# Shaping a helical minibinder against a HIT family protein

The target was a histidine triad (HIT) family protein from Actinomycetes: MKHTPTRGCPFCGRIEAGDVEHTWHSTAGTVVAFTPHHPVVPGHLLFVPEVHVVDAADAPDVTALTMGRAAAYLAELGVDAHLIANVGPDADQTVFHLHIHLVPRVRGDGVTMPWTGQRREATA

The starting binder had 63 residues: SEEEFEELQFEAMRAYFRANGSDMSPEEFIEAFLADHPGVDREEFKEYMLETLEMYLERRARR

Folding the sequences together gives this model.
Amino acid sequence: MKHTPTRGCPFCGRIEAGDVEHTWHSTAGTVVAFTPHHPVVPGHLLFVPEVHVVDAADAPDVTALTMGRAAAYLAELGVDAHLIANVGPDADQTVFHLHIHLVPRVRGDGVTMPWTGQRREATA
Amino acid sequence: SEEEFEELQFEAMRAYFRANGSDMSPEEFIEAFLADHPGVDREEFKEYMLETLEMYLERRARR
């Protein structure tokens, strides 16, 4: 499904300007990738559908396309990484246009996960 | 700047939901937010924010 770009959306703006590092077209839609303004590690990429959907729960078929593209890229890259979608402001989503983080990892790089350093006592 | 615009969009999103479904409609909230930020492009800010806020309100109403 084709969506009109959303005026004011930072990612629609980058896509319209061609300010992206990678582009993949398919009959299911277009996905781009680019480095975020403040990458957490070298190689941090955002995978973003051209169609404006707000988050990963908004249009699951678009999420599947976007995640699949990110996974295929990671398979070629051949490193350990996270593939993360933040959904909603309480999960620290900062731009409300679906994006999948690819975050390459090496041991000791200091990156933490939601479960790192949070230990709950075993409940009875 | 572009980064400042993004940060204001994010801050407005968090402020709306921290009020836990403020008595204001999304449009009323956005207008109040913009009144405190007169240098912001009103048309761009409003279009993006309304689409986003209305989607989340609709999703939460289904619970």
């Amino acid at each position: 499904m084709k969506h009109t770009p959303t005026r004011g959306c930072p990612f629609c703006g980058r896509i319209e300007a061609g300010d992206v590092e990678h582009t993949w077209h398919s009959t299911a839609g277009t996905v781009v990738a680019f480095t975020p303004h403040h990458p957490v590690v070298p190689g941090h990429l955002l995978f973003v559908p051209e169609v404006h959907v707000v988050d990963a729960a908004d249009a699951p078929d678009v999420t599947a396309l976007t995640m699949g593209r990110a996974a295929a890229y990671l398979a070629e890259l051949g490193v350990d990484a996270h593939l993360i979608a933040n959904v909603g402001p309480d999960a620290d989503q900062t731009v409300f246009h679906l994006h999948i983080h690819l975050v390459p990892r090496v041991r000791g790089d200091g990156v933490t996960m939601p479960w790192t350093g949070q230990r709950r006592e075993a409940t009875a | 700047s572009e980064e400042e615009f993004e940060e204001l969009q994010f801050e407005a999103m968090r402020a709306y939901f921290r009020a836990n479904g403020s008595d204001m409609s999304p449009e009323e909230f956005i207008e109040a937010f913009l009144a405190d930020h007169p240098g912001v492009d009103r048309e761009e800010f409003k279009e993006y924010m309304l689409e986003t806020l209305e989607m989340y309100l609709e999703r939460r109403a289904r619970r």

The site consisted mostly of target loops, around P5–C9, H37–H38, H52–D58 and V87–F96, along with the helical P10. The binder faced it with helices 1 and 3. Every structure and outcome here was computed from models of the complex, and none was measured. Below, residues belong to the binder unless assigned to the target.

## The target's R7 and its neighbours

Round 1 introduced R18Y+E44A, and computed binding went up. R18, in helix 1, had made no lasting contact, whereas Y18 lay against target P89 and D90, hydrogen bonding to both backbones and to the aspartate. In helix 3, the smaller A44 gave up target G8 but still touched target R7, which gained a salt bridge to D41. Either mutation could have helped, and both were carried forward.

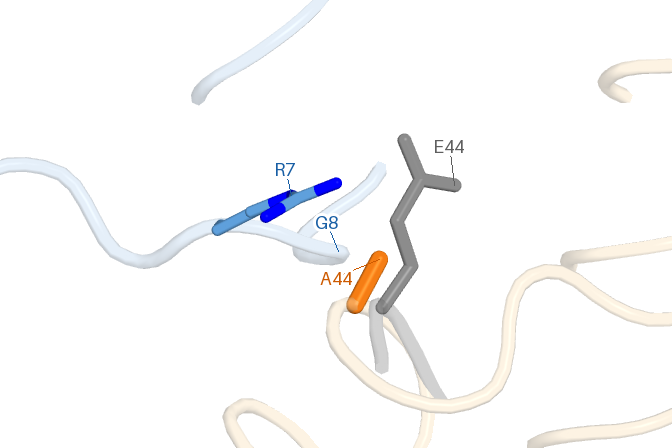
E44A beside target R7 and G8, with the old side chain gray, the new one orange and target residues blue. Here and below, any dashes link polar atoms that lie close in one sampled model; a bond that most other predictions lack is treated as absent in the text.

With E43R+A44V in round 2, the design ranked far worse, and no reliable complex emerged. E43 had only grazed target R7. An arginine there may have repelled it, or the branched valine may have fitted poorly where alanine had sat.

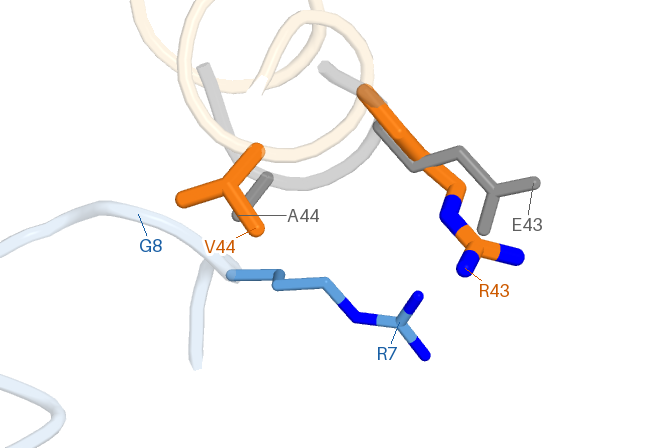
E43R and A44V near target R7 and G8.

Round 3, E6R+E47D+R60H, also weakened the modelled interaction sharply. The shorter D47 formed a salt bridge with target R7, but lost E47's hydrogen bond to that residue's backbone and its contact with target T6. R6 traded target V95 for a hydrogen bond to target H37, while H60 lost the salt bridge to target D90. The D41 salt bridge vanished too, so the new bonds came at a considerable price.

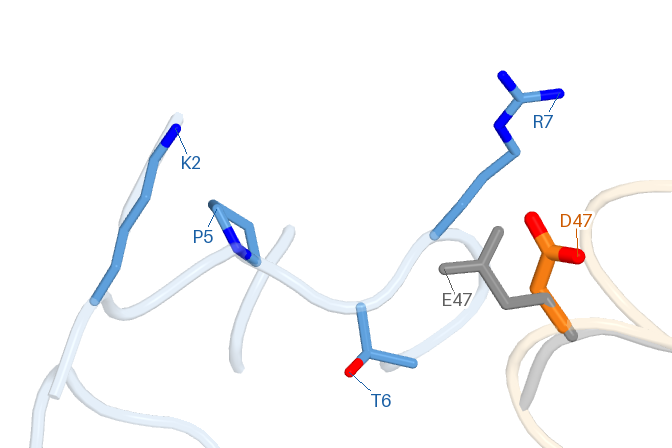
E47D with target K2, P5, T6 and R7.

## Helix 3 along target T6 and F96

Y18Q+Y48W+Y56A, in round 4, was predicted to bind far more weakly and could not be placed with confidence. Three well-connected tyrosines had gone at once. Y48 had nestled among target T6, G8, C9, P10, H52 and F96, hydrogen bonding to the F96 backbone. Tryptophan may have been too bulky there, while alanine at 56 offered little to cover target P89 and F96.

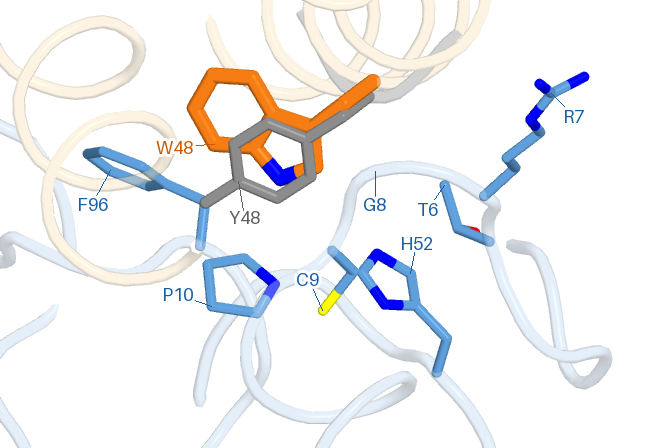
Y48W among target T6–P10, H52 and F96, with the variant laid onto the earlier pose.

Computed binding fell in round 5 with E6Q+Y48H+E51I. Q6 kept the glutamate's contacts, and I51 lost a hydrogen bond to target T6. H48 still touched target G8, C9 and F96, but no longer reached T6, P10 or H52, and the backbone hydrogen bond disappeared. The smaller ring was a plausible cause.

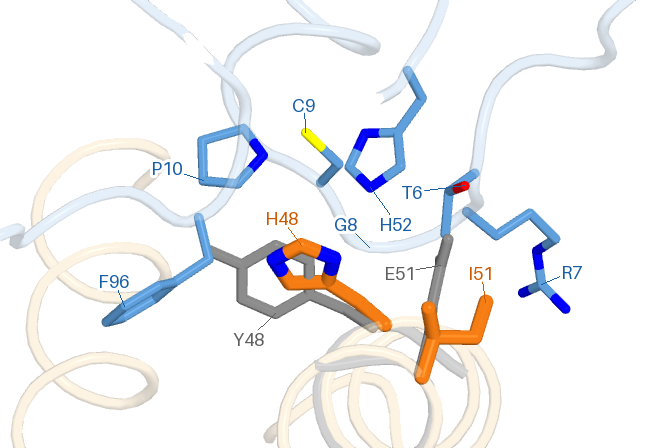
Y48H and E51I beside target T6–P10, H52 and F96.

Round 6 tested E3Q+Y18L+E47R, which ranked much worse and yielded no dependable pose. E3 had had no stable partner, but leucine could not supply Y18's side-chain hydrogen bonds, and R47 put a positive charge where glutamate had met target R7.

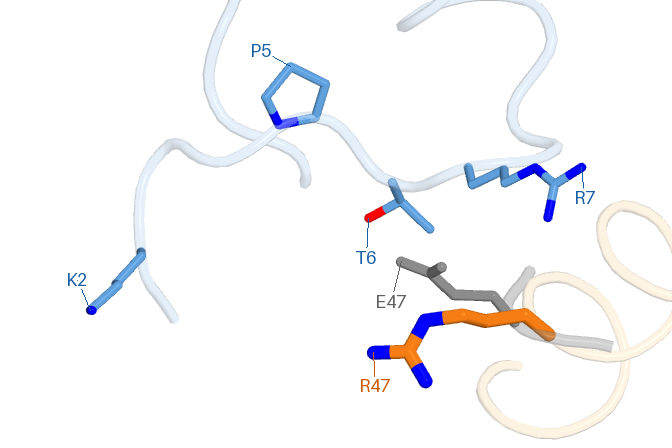
E47R near target K2, P5, T6 and R7.

## Around target V54 and T94

In round 7, F10L+E51V+M55T strengthened the modelled interaction and became the running best. L10 still rested on target T94, and T55 on target V54. V51 surrendered contact with target K2 and the hydrogen bond to T6, merely brushing target H52 and V54. These contacts did not explain the gain, though they showed that the T6 bond was dispensable in this combination.

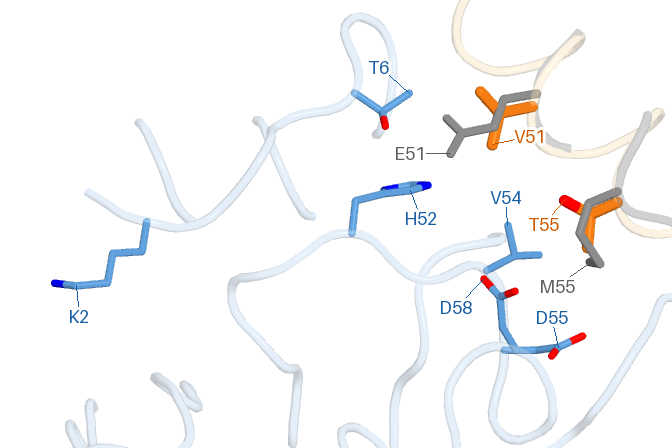
E51V and M55T with target K2, T6, H52, V54, D55 and D58.

The round 8 variant, L10F+Y18L, ranked worse. The restored phenylalanine touched target F96 as well as T94, but L18 lost all of the tyrosine's hold on target P89 and D90. That loss was the likelier explanation, although the two mutations were not separated.

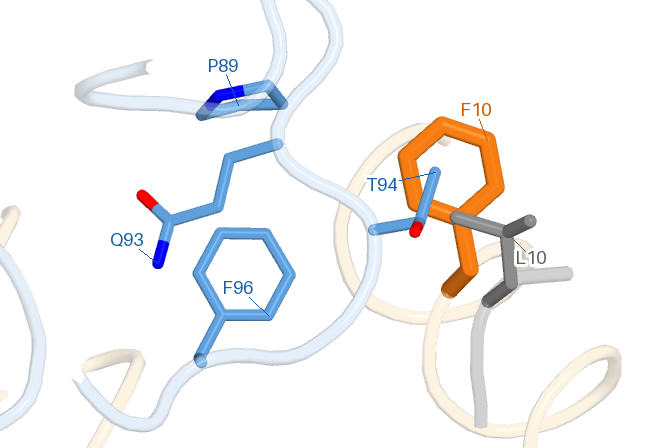
L10F beside target P89, Q93, T94 and F96.

## The target's G8 and P89 loops

Computed binding dropped steeply with E47D+Y48R in round 9, leaving no trustworthy pose. Aspartate again shortened the side chain at 47. Arginine replaced the ring at 48 with a flexible, charged group, probably ill suited to a largely nonpolar niche near target R7.

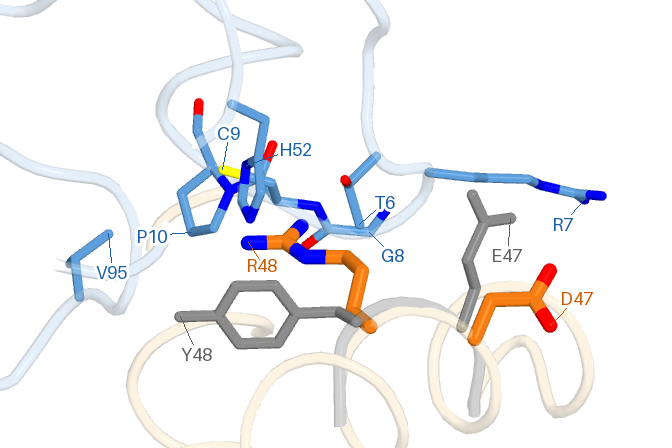
Y48R and E47D with target T6–P10, H52 and V95, the variant laid onto the earlier pose.

Round 10, Q9E+F17L, left computed binding about the same and was not kept. E9 lacked the amide that had donated a hydrogen bond to the target G8 backbone, while L17 preserved contact with target P89. New bonds to target R7, from E43 and the Y48 backbone, may have compensated.

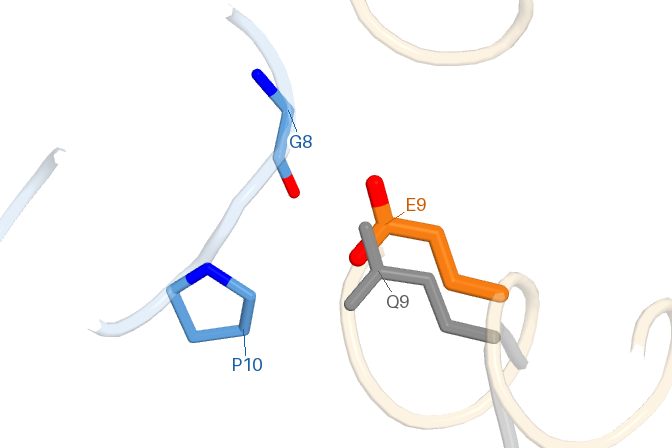
Q9E beside target G8 and P10.

For Q9S+Y18K+R59I in round 11, the prediction was much weaker binding, with no convincing placement. The residues removed had bonded to three separate parts of the target: Q9 to G8, Y18 to P89 and D90, and R59 to D55. Isoleucine could not replace that last salt bridge, but the individual costs remained unknown.

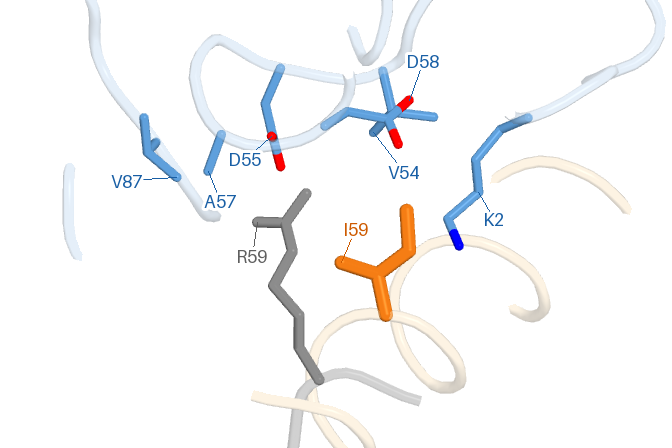
R59I near target K2, V54, D55, A57, D58 and V87.

Round 12 brought F5I+M13V+Y56M, predicted to bind more tightly and adopted as the running best. I5 let go of target G8. M13 had by then touched only target F96, and Y56 only target P89, whereas V13 and M56 each touched both. A compact valine and a flexible methionine may have suited this hydrophobic pair better. E3 also engaged target H37 and H38, and Q9 reached target P10.

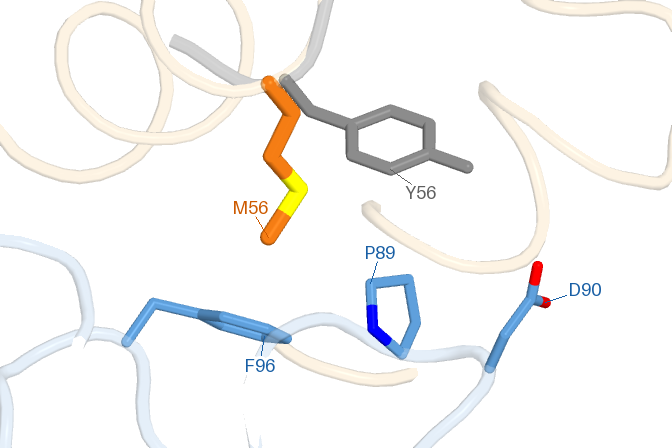
Y56M against target P89, D90 and F96.

## Helix 1 and the rim of the site

The modelled interaction weakened in round 13 with E2R+A44Q+R59A. E2 had lain against target P10 and R14, but R2 only skimmed target H37, perhaps repelled by R14. Q44 maintained contact with target R7, while A59 forfeited both the salt bridge to target D55 and contact with target A57.

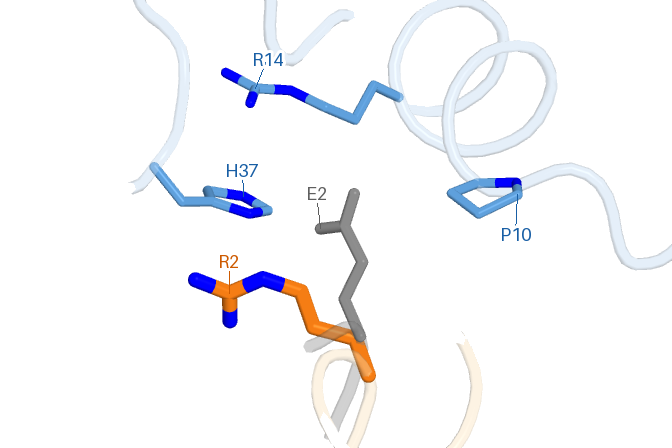
E2R with target P10, R14 and H37.

V13I+R60A ranked worse in round 14. Although larger than valine, I13 touched target F96 without reaching P89, as methionine had just before round 12. A60 lost only faint contacts with target P89 and D90. E3 and Q9 also slipped off target H37 and P10, suggesting a shift in helix 1.

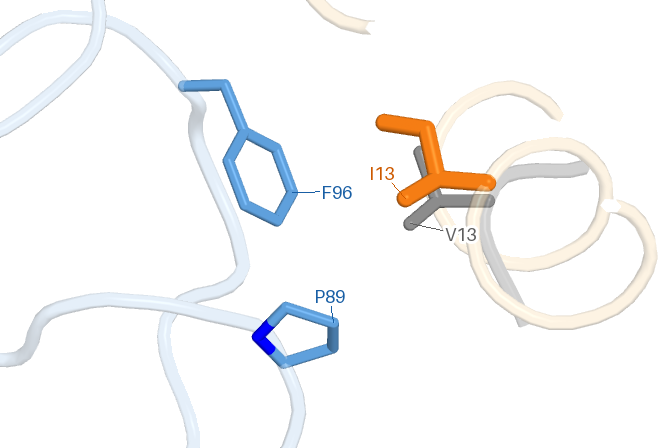
V13I beside target P89 and F96.

In round 15, Q9N+Y18F+M56K sent computed binding far down, and the pose became uncertain. Asparagine shortened the reach toward target G8, phenylalanine lacked the hydroxyl for bonding to target D90, and lysine brought a charge to the nonpolar target P89 and F96. Any of these could have contributed.

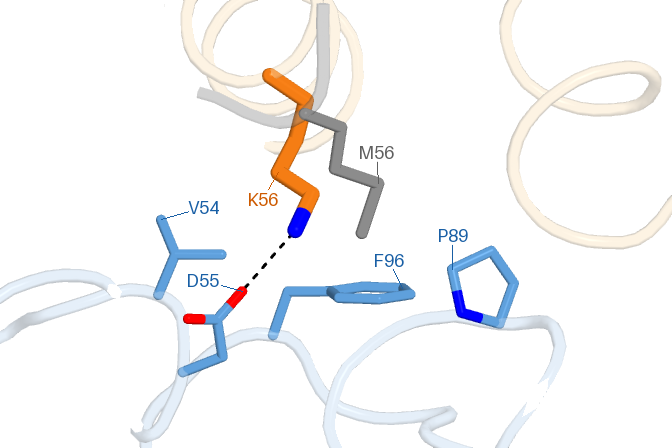
M56K with target V54, D55, P89 and F96.

Round 16 tried E2Y+E6D, and the design ranked far worse. Y2 settled on target H37 instead of P10 and R14. The shorter D6 only grazed target P10, T94 and V95, where E6 had rested on P10 and V95. Q9 lost target P10 as well, so helix 1 appeared to have loosened its grip on that proline.

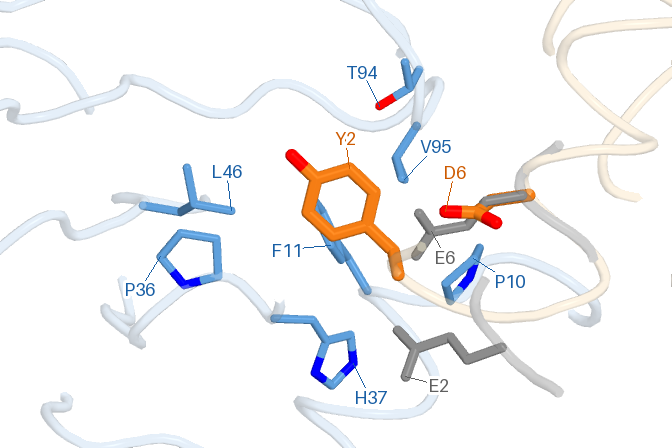
E2Y and E6D with target P10, F11, P36, H37, L46, T94 and V95, the old binder laid onto the new pose.

## The whole interface

The best design came from round 12 and carried F5I+F10L+M13V+R18Y+E44A+E51V+M55T+Y56M. It ranked far better than the start, with a confidently predicted interface.

Its sequence was: SEEEIEELQLEAVRAYFYANGSDMSPEEFIEAFLADHPGVDREAFKEYMLVTLETMLERRARR

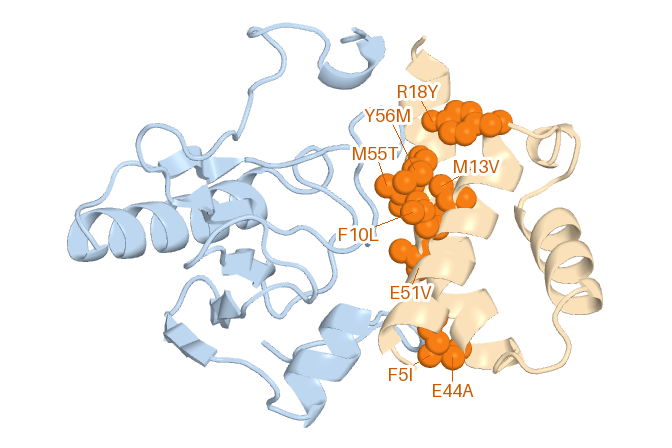
The final complex, with the target pale blue, the binder pale orange and side chains that differ from the start as orange spheres.

Because mutations always came in groups, each preference is an inference. The predictions favored a nonpolar centre over target F96 and P89, formed by L10, V13, T52 and M56, with T55 on target V54. They favored tyrosine at 48, to fill the niche by target C9, P10 and H52 and bond to the F96 backbone, and at 18, to bond to target D90.

Around this centre, the models preferred D41, E47 and a small A44 at target R7, glutamates at 2 and 6 by target P10, and R59 opposite target D55. Variants that replaced Y18 or Y48, shortened E6 or E47, or added positive charge near target R7, R14 or F96 all fared worse in the predictions, making those the changes to avoid.